Changing a nanobody against PaaZ

The target is the bifunctional protein PaaZ from Rosistilla: MNETLYLEDLHKGDHWVSPSRTITRDQVIGFADLTGDHDPLHVDEDFARKSAFRKPIAHGLLGLSIMAGLSSNHPQVHTIAFTDLEDWQFKHPIFFGDTVHVETEIIAIQPHGRRAGKVTWFRQLINQSGLVVQQGSLVTIVAAKTATKVRRKATEAHESV

The starting nanobody, numbered sequentially rather than by an antibody scheme: EVQLVESGGGLVQAGGSLRLSCVASGIDIKDLTMAWYRQPPGNERDWVATIIGEETDYADSVKGRFTVSRDNAKNTLYLQMNSLEPEDTATYYCWDYLKDIWGQGTLVTVSS

Computed backbone of the complex, before any changes:
């Protein structure tokens, strides 16, 4: 079942596991160039060797960005908007060569008008050792399958299913 | 409020042992990334050991002599220091990665 899910297909407690992705030096350097964050802890091996980590670490926000990417199709959802990031924690460093994946659980679903719902997704970014390196909640507005006609004549209404 | 409080320092003869404690409040240390640092008199603060989850790493100068561990029930990080040398004389600090918080330090003096 590779269909994109609507609100009605989602239930509190539903769970998904993303594919894995390896975090590489080139990705970290590319993120530094893209964002302008060239803090030596991320890009300078000699500087990082003197730190508590002994080697460069990925940007926390790169980890969050990879989480969003890995989870975007697990599940694939008719998302109208990403509205909130709540209580996101950067619990542990991510090193070059670490392999991460995302585990997702729906922890709340609330009405949002007649044609959508507000879904709260609890997500954990987990490394190759099973350590949760980042976690928190994302809030999205998800489309309902059934569209309610608004400001149209009833005889011209097209019922969506 | 998050606080880290080190204790267990004191005067010890070379070859002796001490165990330092870092008691955390306002934060649960389970699985956190934490570290020990030390500042020798008149010198810069040096990294000693890091714990990430259950994995540990140590500065070459203390490897094999020092062991970091944690007791989740007591919310306490430990540094067991064995075979102490006069060069280990320093104020020892614990550090929490998530909140970037340091303790006030505990002084260790190793006499020859």
């Amino acid at each position: 079942m590779n269909e994109t899910l609507y609100l009605e297909d989602l239930h509190k407690g539903d769970h998904w596991v993303s594919p894995s992705r390896t975090i590489t030096r080139d990705q970290v350097i590319g993120f530094a160039d893209l964002t302008g964050d060239h803090d030596p802890l991320h890009v300078d091996e000699d500087f990082a060797r003197k730190s508590a980590f002994r080697k460069p670490i990925a940007h926390g926000l790169l980890g969050l960005s990879i989480m969003a990417g890995l989870s975007s199709n697990h599940p694939q959802v008719h998302t109208i908007a990403f509205t909130d990031l709540e209580d996101w924690q950067f619990k542990h460093p991510i090193f070059f060569g670490d392999t991460v994946h995302v585990e997702t659980e729906i922890i709340a679903i609330q009405p949002h008008g007649r044609r959508a719902g507000k879904v709260t997704w609890f997500r954990q970014l987990i490394n190759q050792s099973g350590l949760v390196v980042q976690q928190g909640s994302l809030v999205t507005i998800v489309a309902a399958k059934t569209a309610t006609k608004v400001r149209r004549k009833a005889t011209e209404a097209h019922e969506s299913v | 409020e998050v606080q880290l409080v080190e204790s267990g320092g004191g005067l010890v003869q070379a070859g002796g042992s001490l165990r330092l404690s870092c008691v955390a409040s306002g934060i649960d240390i389970k699985d956190l990334t934490m570290a020990w640092y030390r500042q020798p008199p008149g010198n810069e603060r040096d990294w000693v050991a890091t714990i990430i989850g259950e994995e540990t790493d140590y500065a070459d100068s203390v490897k094999g002599r020092f062991t970091v561990s944690r007791d989740n029930a007591k919310n306490t990080l430990y540094l067991q220091m064995n075979s102490l040398e006069p060069e280990d004389t320093a104020t020892y600090y614990c550090w929490d990665y998530l909140k970037d918080i340091w303790g006030q330090g505990t002084l260790v003096t190793v006499s020859s």

Every structure and effect on binding here is a computed, presumably reasonable guess, and none has been measured.

Step 1. The binder's D31, in CDR1, hydrogen-bonds through its backbone to target H92. Before I order D31T, does it hurt binding?

Prediction: No, it is essentially neutral. T31 keeps the bond, probably because threonine offers the same backbone atoms. The starting design remains the template.

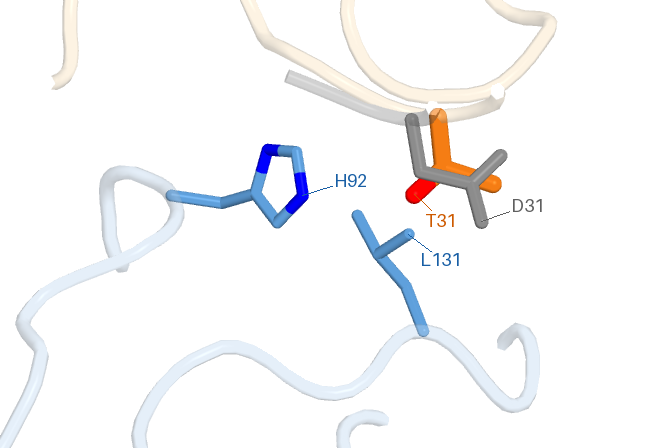
D31T near target H92 and L131, with the old side chain gray, the new one orange and target residues blue. Each close-up shows one of several predicted models, with close polar atoms joined by dashes; some don't hold up in repeat predictions, and the text doesn't count them.

Step 2. The binder's D57 (CDR2) rests against target R54, and its L98 (CDR3) grazes target F90 and K91. Does D57I with L98I at least match the template?

Prediction: Yes, it matches it, and the template stays. The binder's I57 only brushes target F53 and R54. Its I98 packs against K91 while Y97 loses that contact, and its E55 gains a hydrogen bond to target S129. Gains and losses may cancel.

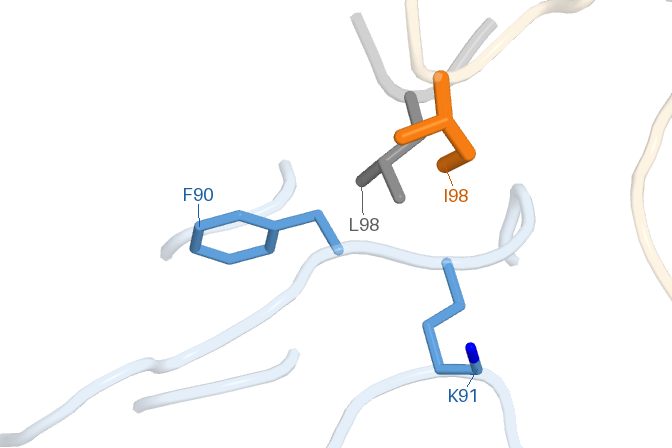
L98I beside target F90 and K91.

Step 3. What follows for target engagement if D57E lengthens the binder side chain lying against target R54?

Prediction: Probably no change, so the template stands. E57 finds no lasting contact, which suggests that this touch on R54 contributes little.

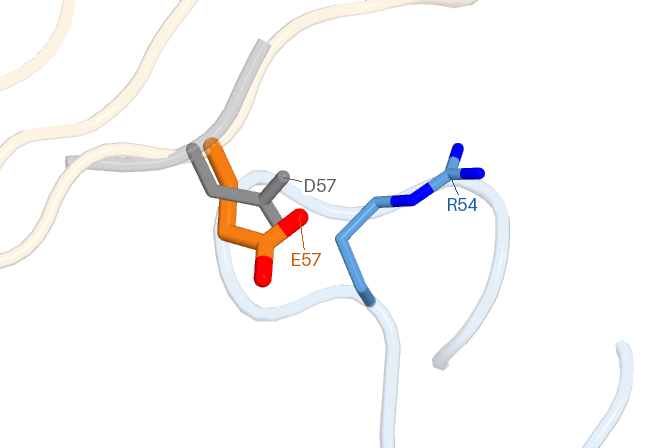
D57E beside target R54.

Step 4. In CDR1, L32 skims target K91 and H92, while T33 hydrogen-bonds to H92 and sits against P93. Does L32I with T33G weaken or strengthen binding?

Prediction: It weakens it, and the pair is dropped. The binder cannot be placed reliably. Losing threonine's hydroxyl and methyl is a plausible cause, but the two changes cannot be separated.

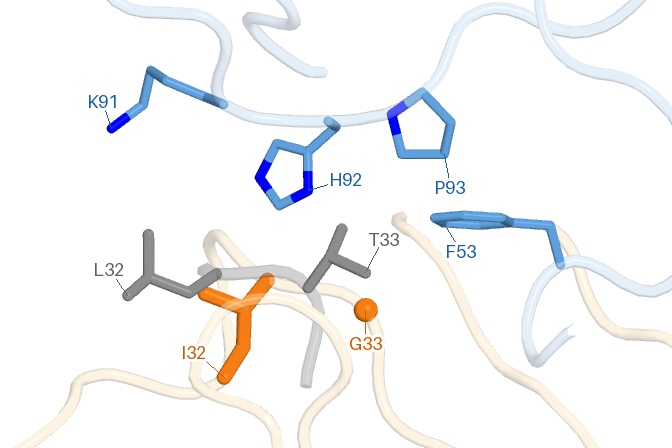
T33G and L32I near target F53, K91, H92 and P93.

Step 5. The binder's T50, in CDR2, hydrogen-bonds to the backbone of target A52. Would T50A hurt binding?

Prediction: Yes, binding suffers, and T50 stays. No dependable pose emerges, probably because alanine has no hydroxyl to make that bond.

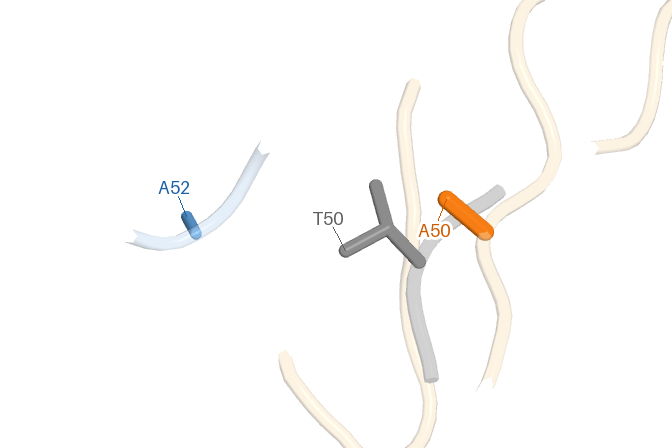
T50A beside target A52.

Step 6. D57Q puts a neutral amide where the binder's aspartate meets target R54. Is this variant at least as good as the template?

Prediction: No, it falls short and is set aside, its placement uncertain. Lost charge alone is a poor explanation, since uncharged isoleucine was tolerated in step 2. The contacts leave this result unexplained.

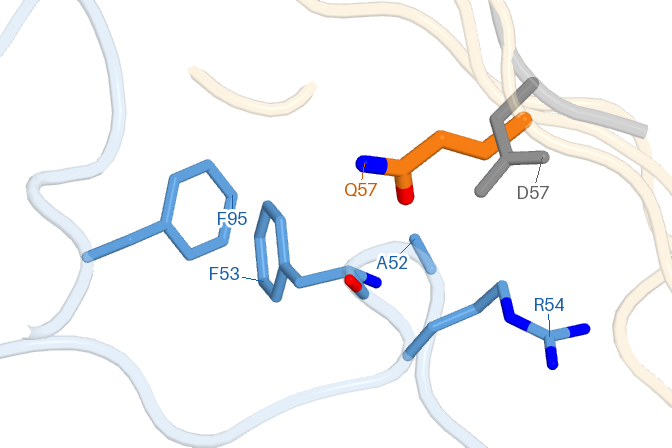
D57Q near target A52, F53, R54 and F95.

Step 7. The binder's I52, in CDR2, packs against target F95. What does I52G do to engagement?

Prediction: It probably weakens it, so I52 is kept. The model settles on no clear pose. Glycine likely leaves the aromatic ring without its hydrophobic partner, and may loosen the loop.

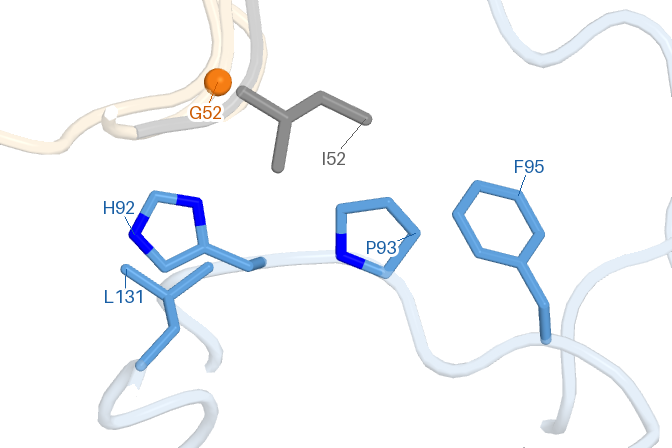
I52G laid onto the template's pose, near target H92, P93, F95 and L131.

Step 8. The binder's L98 makes only glancing contact with target F90 and K91. Does L98Y weaken or strengthen binding?

Prediction: It strengthens it greatly, and this variant becomes the template. Y98 lies against target Q89, F90 and K91 and hydrogen-bonds to Q89. The longer, flat side chain seems to cover surface that leucine hardly reaches.

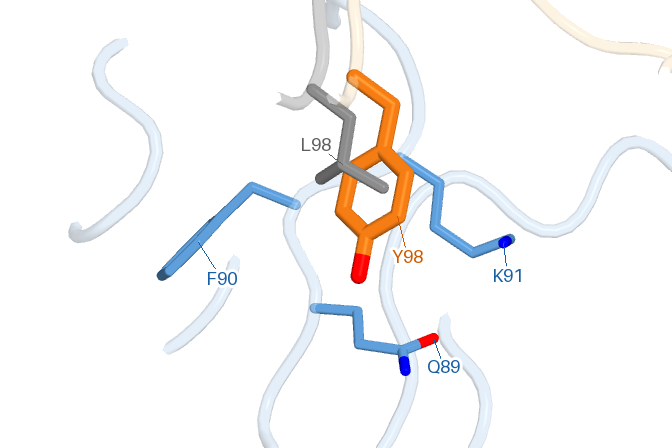
L98Y beside target Q89, F90 and K91.

Step 9. The binder's E54, in CDR2, has no persistent contact with the target. Before I order E54R, does reversing its charge hurt binding?

Prediction: No, it is essentially neutral and is not carried forward. The arginine finds no stable partner either, so this position probably lies outside the interface.

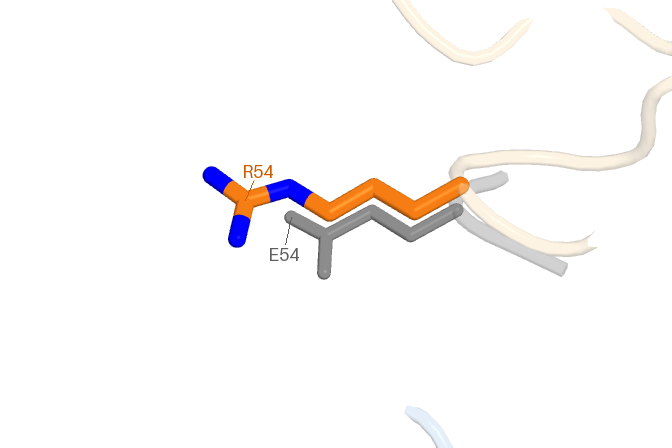
E54R, with no target residue close enough to draw.

Step 10. The binder's T50 bonds to the backbone of target A52, and its Y97 (CDR3) nestles against target F53, K91, H92 and P93. Does T50Y with Y97H measure up to the template?

Prediction: No, it falls far short and is discarded. No trustworthy pose is found. Tyrosine may be too long to replace threonine's bond, and histidine is smaller and more polar than the ring it replaces. Either could be responsible.

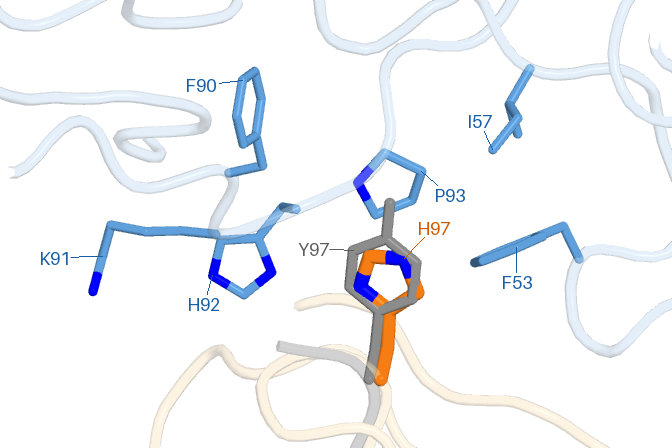
Y97H near target F53, I57 and F90 through P93.

Step 11. In this template, D31 touches target L131 besides making its backbone bond to H92. How does D31G affect engagement?

Prediction: It is probably much weaker, so D31 stays. The binder's position becomes uncertain. Threonine was tolerated on the earlier template, so the need may be for a side chain that steadies the loop, rather than for charge.

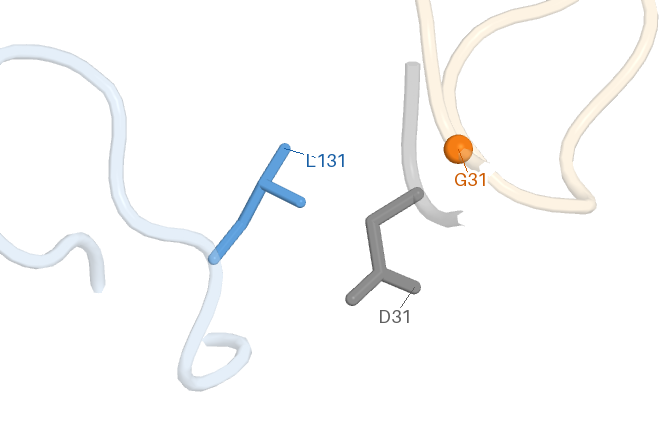
D31G beside target L131.

Step 12. The binder's E55 (CDR2) just reaches target S129, and its Y97 contacts target F53 and K91 through P93. Does E55K with Y97R weaken or strengthen binding?

Prediction: It weakens it sharply, and neither change is kept. No convincing pose remains. Arginine may sit badly between hydrophobic rings and target K91's like charge, though E55K could share the blame.

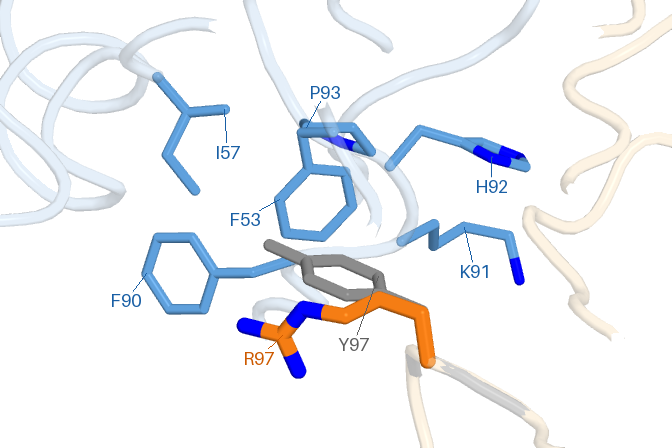
Y97R laid onto the template's pose, near target F53, I57 and F90 through P93.

Step 13. The binder's T33 now bonds to target H92 through both backbone and side chain, and leans on P93. Would T33I hurt binding?

Prediction: Yes, binding suffers badly, and T33 is retained. The binder has no reliable placement. Isoleucine keeps the branching but adds bulk and lacks the hydroxyl, suggesting that this spot needs a small hydrogen-bonding group.

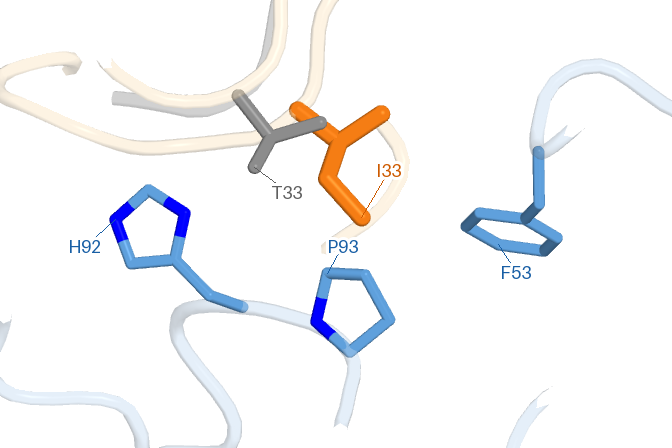
T33I near target F53, H92 and P93.

Step 14. T33I again replaces the binder's link to target H92 and P93, now alongside D57F, where the aspartate barely reaches target R54. Does this pair at least equal the template?

Prediction: No, it falls short and is dropped, though it does better than T33I alone. The pose shifts, setting I33 against target F53 and P93, and F57 against target R54 and K55. The binder's E55 forms a salt bridge with target K55, its T50 meets R54, and its W95 replaces W47 against A52. The hydrogen bonds from D31 to H92 and from T50 to A52 disappear. Phenylalanine may support an alternative fit that only partly compensates.

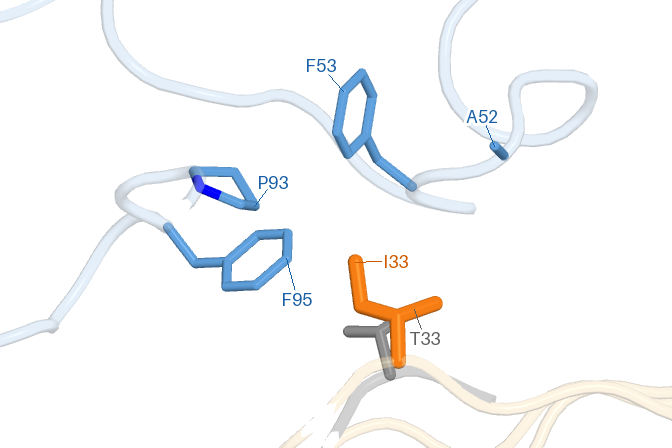
T33I near target A52, F53, P93 and F95, with the old binder laid onto the new pose.

Step 15. The binder's L32 grazes target H92, and its Y97 packs against target F53, K91, H92 and P93. What do L32S and Y97V together mean for engagement?

Prediction: It is probably much stronger, and this variant becomes the template. The pose shifts, with S32 brushing target K91 and H92, and V97 packing only against F53. The binder's Y98 gives up its Q89 bond but now spans F53 and F90 through P93. Its T33 gains a bond to the K91 backbone, and its I52 adds H92 and P93, while D31 leaves L131 and T33 leaves P93. Valine may make room for Y98 to take over the old ring's contacts, but neither change is tested alone.

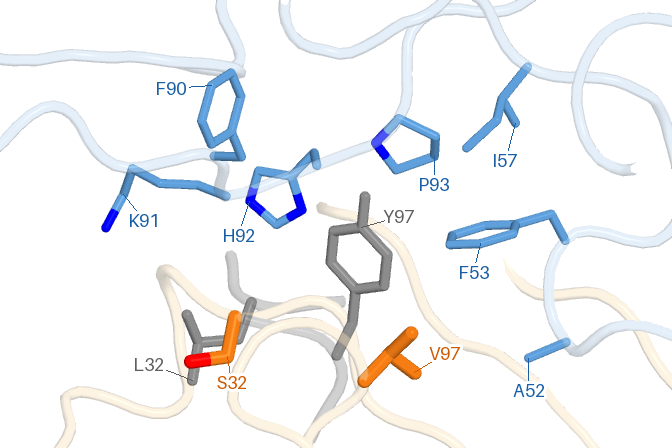
Y97V and L32S near target A52, F53, I57 and F90 through P93.

Step 16. The binder's Y98 lies across target F53, F90, K91, H92 and P93. Does Y98V weaken or strengthen binding?

Prediction: It weakens it greatly, so Y98 stays. V98 only skims F90 and K91. The binder's V97 picks up target A52, but its T33 loses the bond to the K91 backbone. Valine appears too short to fill the space, as leucine and isoleucine may have been.

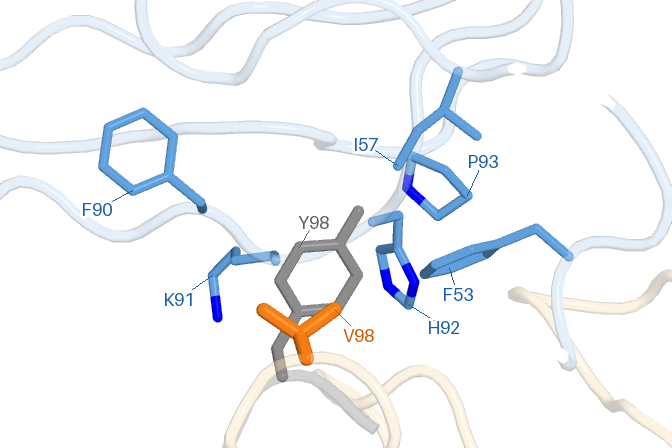
Y98V near target F53, I57 and F90 through P93.

The best design carries L32S, Y97V and L98Y, and is predicted to bind far better than the start, with a confidently modelled interface: EVQLVESGGGLVQAGGSLRLSCVASGIDIKDSTMAWYRQPPGNERDWVATIIGEETDYADSVKGRFTVSRDNAKNTLYLQMNSLEPEDTATYYCWDVYKDIWGQGTLVTVSS

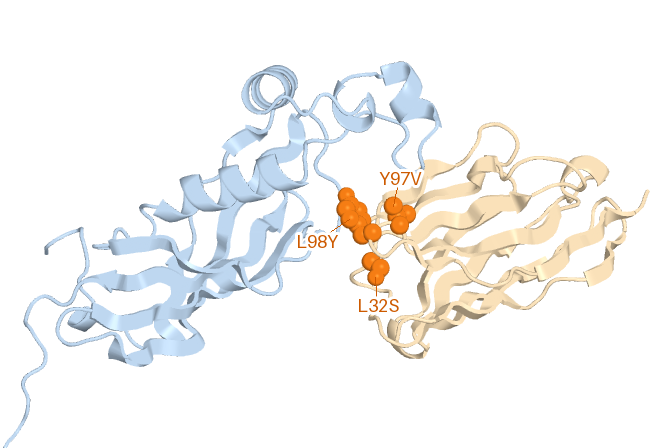
The whole final complex, with the target pale blue, the binder pale orange and the side chains that differ from the start as orange spheres.

What does this target want from a binder? The predictions favor gripping two of its loop stretches, A52 to R54 and F90 to F95. On the binder, they favor a large aromatic at 98, spanning F53 and F90 through P93, beside a compact valine at 97, tried only together with S32. They favor small hydroxyl side chains at 33, for H92 and the K91 backbone, and at 50, for the A52 backbone. Hydrophobic I52 covers H92, P93 and F95, while framework W47, never varied, lies against A52 and R54.

Binder position 54 tolerates a charge reversal, and 57 accepts glutamate but not glutamine. The predictions argue against glycine at 31 or 52, isoleucine at 33, alanine at 50 and valine at 98. Histidine and arginine at 97 also look unpromising, although each came with a second change.